Client: A tryptophan sits on one strand of the site on my target, a NUDIX domain-containing protein from Pseudomonadota.

The target is: MRERQSARLLVLDPEGRVLLFRFVHQDGALAGKDYWATPGGGLEAGEGFAQAAIRELREETGLCVSAVDAPVAERQFELLLPSGERVLAVERYFVVRAASQTLSSHDWTTQEAEVIADHRWWSIDALRETRDVVWPQGLVEMLREARALYRDRRRAAHRTPRKRSSPGTIQLP

My starting minibinder is: MELMQIDKDTFLITTDDGREIAIFREELPDALEYYRKQAENPKLSESQREEYRKLAEYVEIALEIVRERRQ

Modelled complex:
Amino acid sequence: MRERQSARLLVLDPEGRVLLFRFVHQDGALAGKDYWATPGGGLEAGEGFAQAAIRELREETGLCVSAVDAPVAERQFELLLPSGERVLAVERYFVVRAASQTLSSHDWTTQEAEVIADHRWWSIDALRETRDVVWPQGLVEMLREARALYRDRRRAAHRTPRKRSSPGTIQLP
Amino acid sequence: MELMQIDKDTFLITTDDGREIAIFREELPDALEYYRKQAENPKLSESQREEYRKLAEYVEIALEIVRERRQ
């Protein structure tokens, strides 16, 4: 089974809200719902997941980083194509903390400019209450786990040279 | 049946029985042609042909989304 590999980003503002993009839709058969997804996209030839995460972050938000931490989540699921071919989708999720909610569209590709209508910074409470469609499914639980993991990594980075692991923290795969 | 877009290049159709069909943006025209052909395929049951007609309708919606983008 061939794979379709994607890197996605959990971009968090200082208050812990997550960035989602709204895709352009016309009224009609979509019943007036908005559709939201995390930033990200497919790997390019020769890229690793981390490289793709960095590239997609810059292209879609204007945020530039030289490195990302290990992914905080992975999703695998089968995609069925119209031909009947099955493809394994492999998505890896990377946390990035933004200093503010300010974004840049200077590096948007022509396709991104054609389909991304807007963005919004979502609280966990808003995500639980929305009737809009959100990708990925299970984003709230993913965010809760990612926040715990990210907080533990920051505490470890600020400690004195005394060596230790983060007590009682569940590590994501 | 429900249609969503999960990234700039990928549409996902969820059927009433829970199957998820992925259609990449550049393949939407080919998918429409295929579904329209299957909707008239006499070797299929009427139930199958009806499902393909519904799939074709959702691909048409996705194509309208792509074409009606403001520049």
């Amino acid at each position: 089974m061939r794979e379709r590999q994607s890197a996605r980003l959990l971009v968090l503002d200082p208050e812990g809200r997550v960035l989602l993009f709204r895709f352009v839709h016309q009224d009609g058969a979509l019943a007036g719902k908005d559709y939201w997804a995390t930033p990200g996209g497919g790997l390019e030839a020769g890229e690793g997941f981390a490289q793709a995460a960095i590239r997609e972050l810059r292209e879609e938000t204007g945020l530039c980083v030289s490195a990302v931490d290990a992914p905080v989540a992975e999703r695998q699921f089968e995609l069925l194509l119209p031909s009947g071919e099955r493809v394994l989708a492999v998505e890896r999720y990377f946390v990035v903390r933004a200093a503010s909610q300010t974004l840049s569209s200077h590096d948007w590709t022509t396709q991104e400019a054609e389909v991304i209508a807007d963005h919004r910074w979502w609280s966990i409470d808003a995500l639980r209450e929305t009737r809009d469609v959100v990708w990925p499914q299970g984003l709230v639980e993913m965010l809760r786990e990612a926040r715990a993991l990210y907080r533990d990594r920051r505490r470890a980075a600020h400690r004195t040279p005394r060596k230790r692991s983060s007590p009682g923290t569940i590590q994501l795969p | 049946m429900e249609l969503m877009q999960i990234d700039k290049d990928t549409f996902l159709i969820t059927t009433d029985d829970g199957r998820e069909i992925a259609i990449f943006r550049e393949e939407l025209p080919d998918a429409l042609e295929y579904y329209r052909k299957q909707a008239e395929n006499p070797k299929l049951s009427e139930s199958q042909r009806e499902e393909y007609r519904k799939l074709a309708e959702y691909v048409e919606i996705a194509l309208e989304i792509v074409r009606e983008r403001r520049q």

Consultant: That is the target's Trp135. Every structure and binding change here is computed, not measured. Each round makes swaps in the template, meaning the best binder so far. The partners we name are target residues unless stated otherwise.

Client: Round one is I6F/K54R. Ile6, on the first strand, touches Trp135 and hydrogen-bonds to Arg8 through its backbone; helical Lys54 has no steady partner. How does this stack up against the template?

Consultant: Ahead in predicted binding, so both swaps stay. Phe6 meets Phe77 and Trp135, while Arg54 finds no partner. Aromatic packing is the likely gain, though neither swap is tested alone.

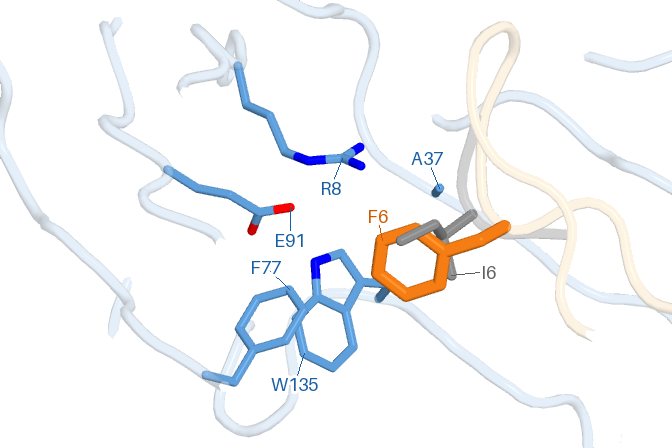
I6F near target Arg8, Phe77 and Trp135, with the old side chain gray, the new orange and the target blue. In every panel, a dashed line is a polar contact in that particular model; the text counts only contacts that most of the models share.

Client: On the third strand, Ala22 touches Leu79 and pairs backbones with Leu80; Phe24 contacts Arg4, Leu79, Leu81 and Val87. If the template acquires A22Y/F24Y, which way does binding move?

Consultant: Sharply downward, the prediction says. Tyr22 adds Phe77, but Tyr24 keeps only Arg4. Its hydroxyl may suit that greasy patch poorly, or Tyr22 may crowd the strand.

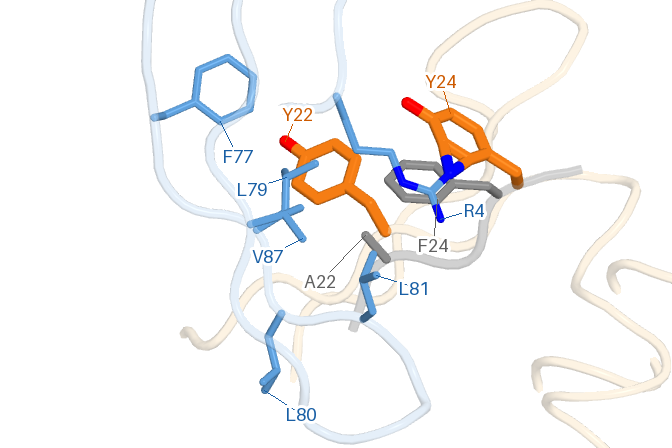
A22Y/F24Y near target Arg4, Phe77, Leu79, Leu81 and Val87.

Client: How does A22R/F24Y look, at those same positions?

Consultant: Very poor for predicted binding, with no reliable placement of the binder. A charge beside Leu79 could be costly, but Tyr24 is also a suspect.

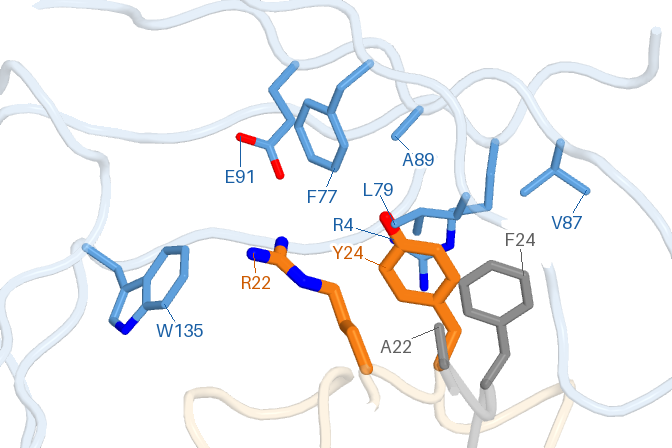
A22R/F24Y near target Arg4, Phe77, Leu79 and Val87.

Client: F6A/A22I replaces the ring against Phe77 and Trp135, and the alanine against Leu79. How does it compare?

Consultant: It is predicted to fall far behind, and its docking is uncertain. Losing the ring and enlarging position 22 could both hurt.

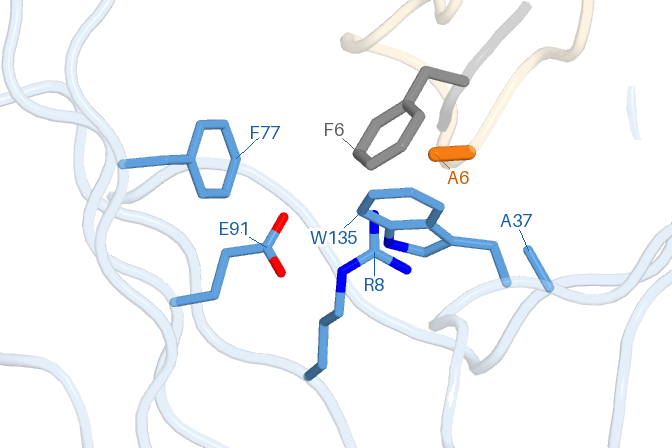
F6A near target Phe77 and Trp135.

Client: First-strand Asp7 forms a salt bridge with Arg8, near the like-charged Glu91. Where would D7Y/A22K take binding?

Consultant: Steeply down in the model, with no trustworthy arrangement. Removing the bridge and putting lysine by Leu79 are both plausible causes.

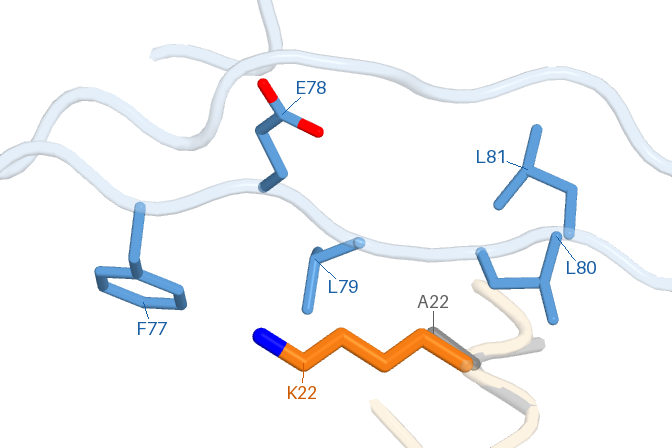
A22K, laid onto the earlier design's pose, near target Leu79 and Leu80.

Client: And A22I alone, where alanine meets Leu79 and Leu80?

Consultant: Predicted binding deteriorates badly. Ile22 still touches Leu79 but loses the backbone pairing with Leu80. Despite new contacts elsewhere, the binder's Phe6 leaves Phe77 and Trp135, and its Ile21 leaves Pro82. I infer that position 22 has little room, which fits every larger residue so far.

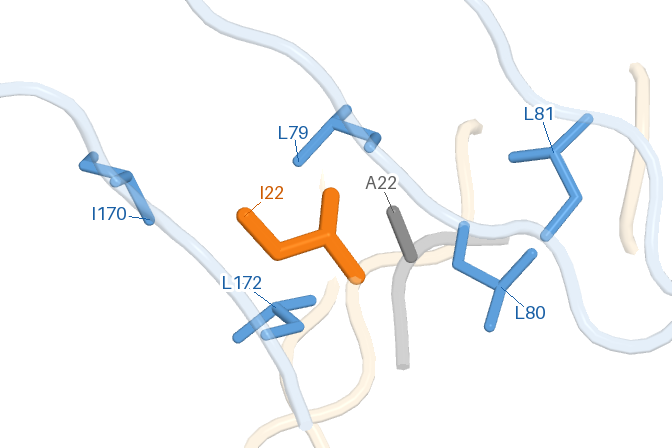
A22I near target Leu79, Leu80 and Leu81.

Client: Leu3, on the first strand, only grazes His25, Asp27 and Leu30. How does L3R stack up?

Consultant: Far behind in the prediction, without a dependable bound structure. Such faint contacts don't explain the drop.

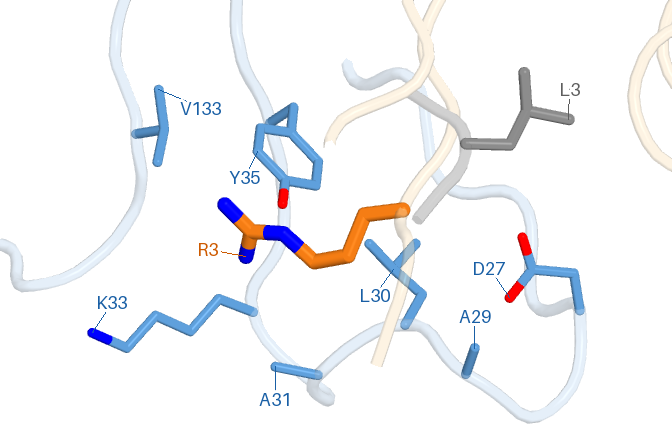
L3R, laid onto the earlier design's pose, near target Asp27, Leu30 and Tyr35.

Client: Glu26, in the first helix, makes a salt bridge with Arg4. Which way would E26D move things?

Consultant: Probably nowhere; predicted binding stays flat, and the template stands. Asp26 keeps the bridge, so charge seems to matter more than reach.

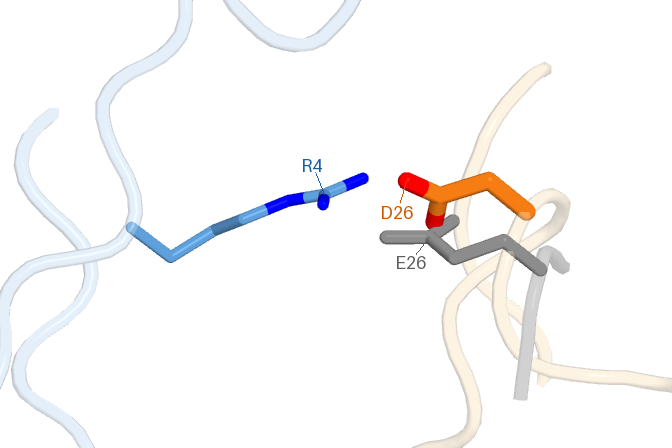
E26D beside target Arg4.

Client: Leu12, on the second strand, has no lasting target contact. How does L12F look?

Consultant: Promising: predicted binding improves, and Phe12 joins the template. It reaches Leu79, probably burying more nonpolar surface.

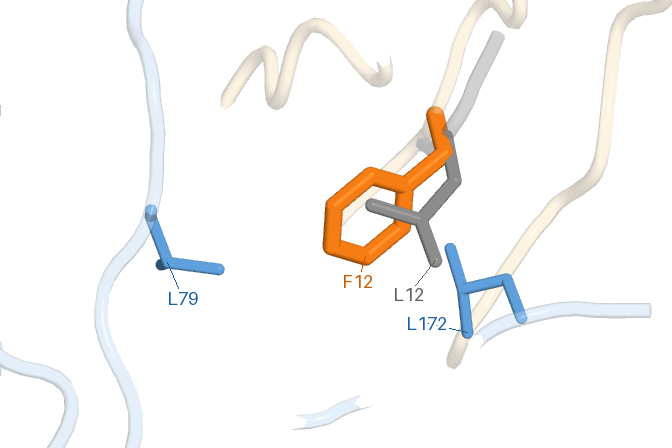
L12F near target Leu79 and Leu172.

Client: Third-strand Ile21 lies against Leu81 and Pro82. Where does I21K rank?

Consultant: Far behind for predicted binding. Lys21 holds no steady contact, the binder shifts, and its Phe12 loses Leu79. A charged side chain likely makes a poor cover for that nonpolar patch.

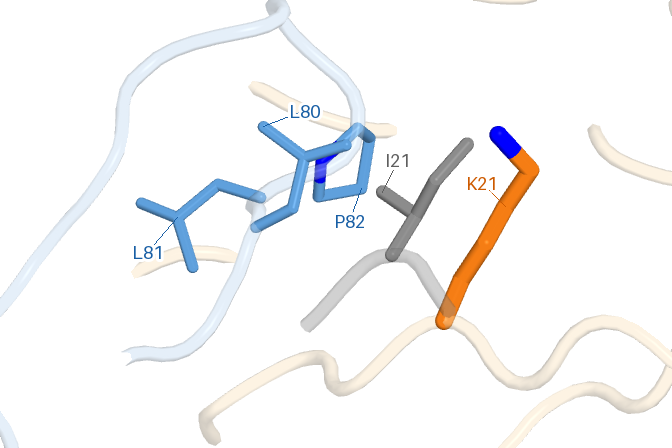
I21K near target Leu80, Leu81 and Pro82.

Client: First-strand Glu2 hydrogen-bonds to His25 and touches Asp27 and Gly28; third-strand Glu20 just brushes Leu80. If the template takes E2Y/E20Q, what happens?

Consultant: Binding is expected to rise, and both carry forward. Tyr2 rests on Gln26 and Ala29, while Gln20 touches Leu172 and hydrogen-bonds to Pro173's backbone. The binder's Tyr58 also reaches Gln26. Shedding negative charge near Asp27 and the target's chain end may help, but the credit can't be divided.

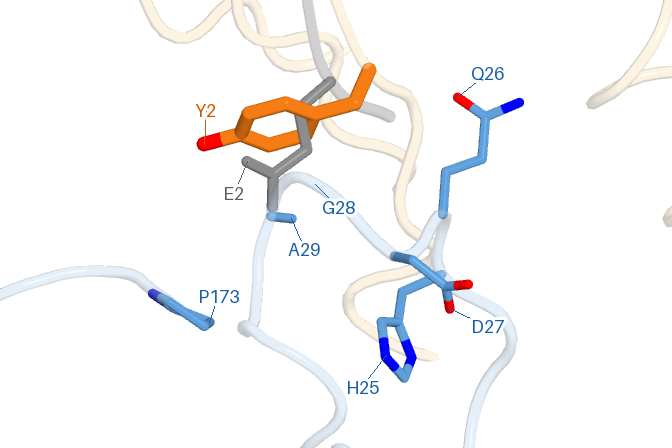
E2Y near target His25, Gln26, Asp27 and Ala29.

Client: The binder's helical Tyr35 leans on Pro82, and its terminal Gln71 has no regular partner. How does Y35W/Q71E look?

Consultant: Unremarkable, with predicted binding unchanged, so neither is kept. Trp35 still covers Pro82 and Glu71 stays free. Apparently either ring serves.

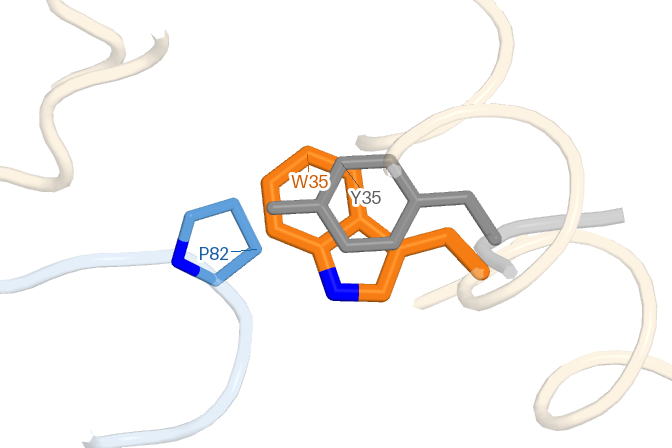
Y35W beside target Pro82.

Client: Phe6 now touches Phe77, Trp135 and Pro173, with a backbone hydrogen bond to the target's Tyr35. Loop residue Asp9 meets Gly41 and hydrogen-bonds to Gly42's backbone, near Glu56. How does F6W/D9F compare?

Consultant: Far behind, as modelled. Trp6 stays by Tyr35 and Trp135 but loses Phe77 and Pro173; Phe9 merely skims Arg4 and Glu56. Either an oversized ring or the lost hydrogen bond could be responsible.

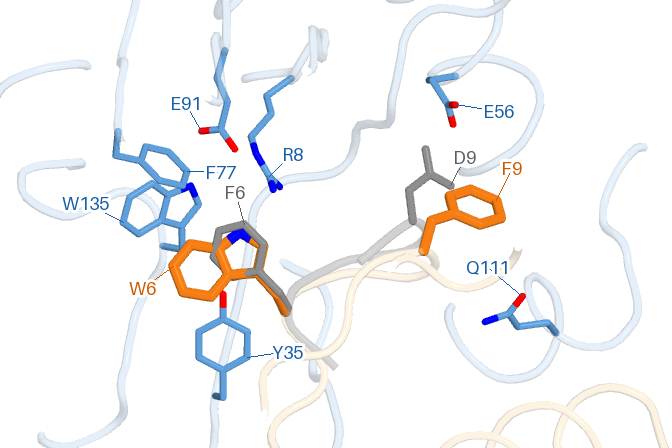
F6W/D9F near target Tyr35, Glu56, Phe77 and Trp135.

Client: Which way with F6L/Q20D, replacing that ring and the glutamine against Leu172 and Pro173?

Consultant: Strongly downward in the prediction. Leu6 touches Tyr35 and Trp135 but misses Phe77, and Asp20 hardly reaches Leu80. The binder moves, breaking its first strand's backbone pairing with Val24 and Gln26. Both lost packing and the restored negative charge may contribute.

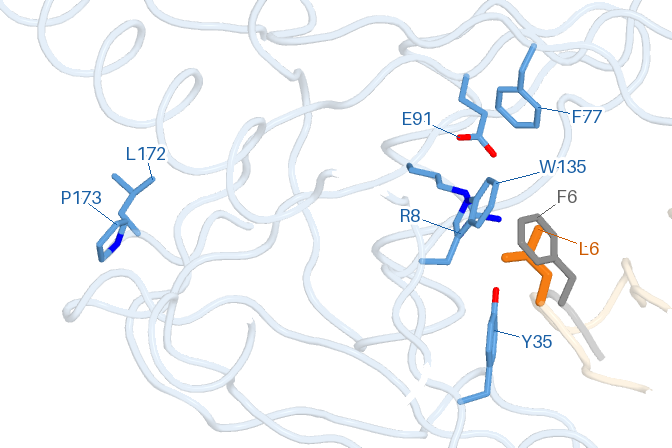
F6L near target Tyr35, Phe77 and Trp135.

Client: Asp9 sits by Gly41 and Gly42, and Phe12 now contacts Leu79, Leu172 and Pro173. How does D9N/F12D look?

Consultant: Very poor: predicted binding collapses and the placement becomes doubtful. I suspect the aspartate among nonpolar partners, though Asn9 can't be cleared.

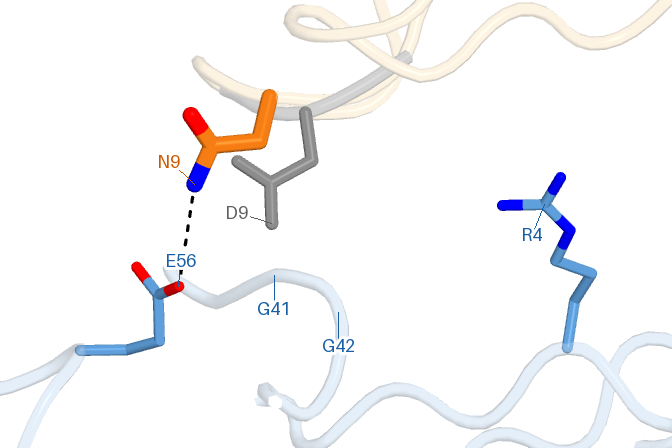
D9N near target Gly41, Gly42 and Glu56.

Client: How does Q20R stack up, given glutamine's hold on Leu172 and Pro173?

Consultant: Roughly level in predicted binding, so Gln20 stays. Arg20 touches Leu172 and hydrogen-bonds to both residues' backbones. Either long hydrogen-bond donor seems adequate.

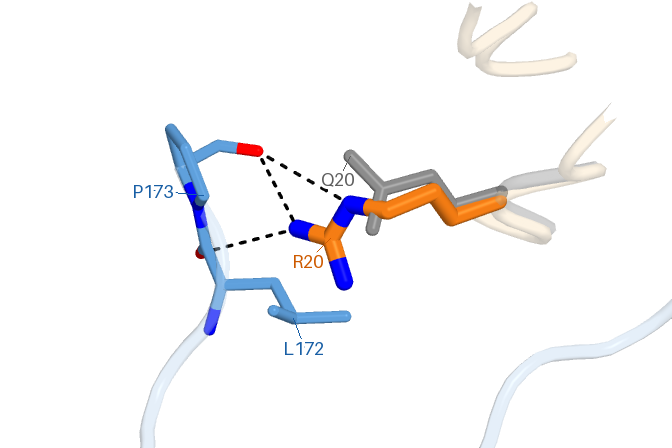
Q20R beside target Leu172 and Pro173.

Client: Suppose F12I replaces the ring against Leu79, Leu172 and Pro173. Where does binding go?

Consultant: It is expected to stay flat, so Phe12 remains. Ile12 keeps only Leu172, while the binder's Met4 gains Leu30 and its Ala31 gains Pro82. Those may compensate, and the Leu79 contact appears dispensable here.

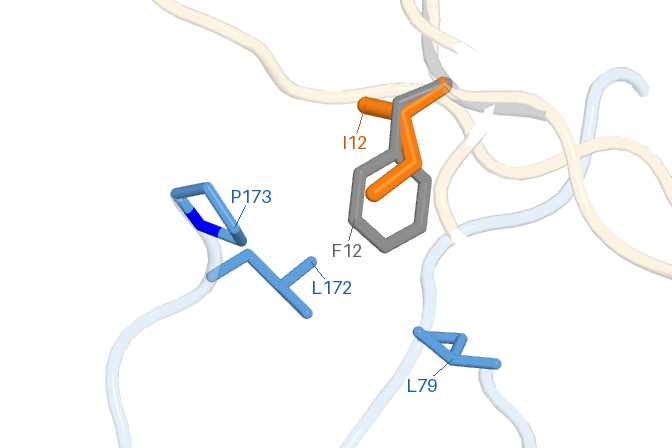
F12I near target Leu79, Leu172 and Pro173.

Client: How does F6M/Q20I look, changing the ring by Phe77 and Trp135 and the glutamine by Leu172 and Pro173?

Consultant: Predicted binding is much weaker. Met6 keeps Trp135 and makes a backbone hydrogen bond to Arg8. The binder shifts: Ile20 now meets Phe77, Leu79, Leu80 and Trp135, and its Leu3 loses the pairing with Gln26. Either swap could drive that rearrangement.

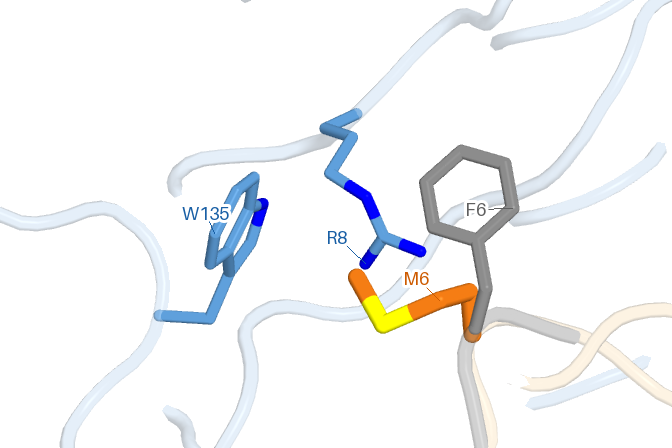
F6M near target Arg8 and Trp135, with the old binder laid onto the new pose.

Client: Which design comes out best overall?

Consultant: The one carrying E2Y/I6F/L12F/E20Q/K54R. It is predicted to bind far better than the start, with a confidently modelled interface.

Its sequence is: MYLMQFDKDTFFITTDDGRQIAIFREELPDALEYYRKQAENPKLSESQREEYRRLAEYVEIALEIVRERRQ

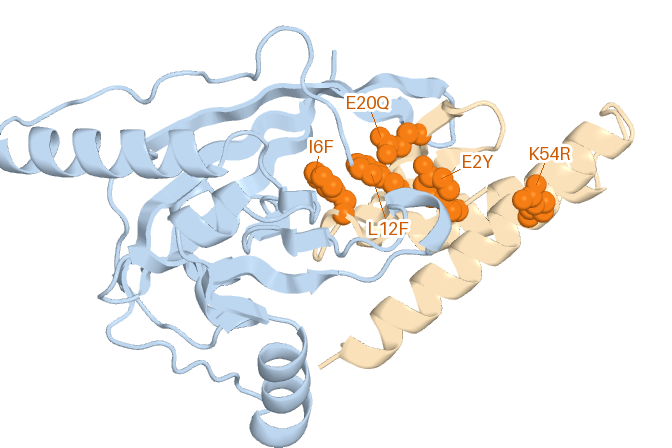
The final complex, target pale blue and binder pale orange, with side chains that differ from the start as orange spheres.

Client: So what does this target want from a binder?

Consultant: The predictions favor backbone pairing at two places: binder Leu3 and Gln5 with target Gln26 and Val24, and binder Ala22 with target Leu80. Position 22 should stay small.

They favor phenylalanine at 6 against Phe77 and Trp135, although each replacement came with another swap. Hydrophobic side chains suit the region from Leu79 to Pro82 and the target's tail: Phe or Ile at 12, Ile21, Phe24, and Tyr or Trp at 35.

Around these, the preferred design has Tyr2 by Gln26, Gln or Arg at 20 for the tail's backbone, and acids at 7 and 26 for Arg8 and Arg4. Its loop puts Lys8 by Glu56 and Glu59, and Asp9 by Gly42.

Avoid bulk at 22, lysine at 21 and arginine at 3. Tyrosine at 24, aspartate at 12 or 20, and replacing Asp7 or Asp9 also look risky, though that evidence comes only from paired swaps.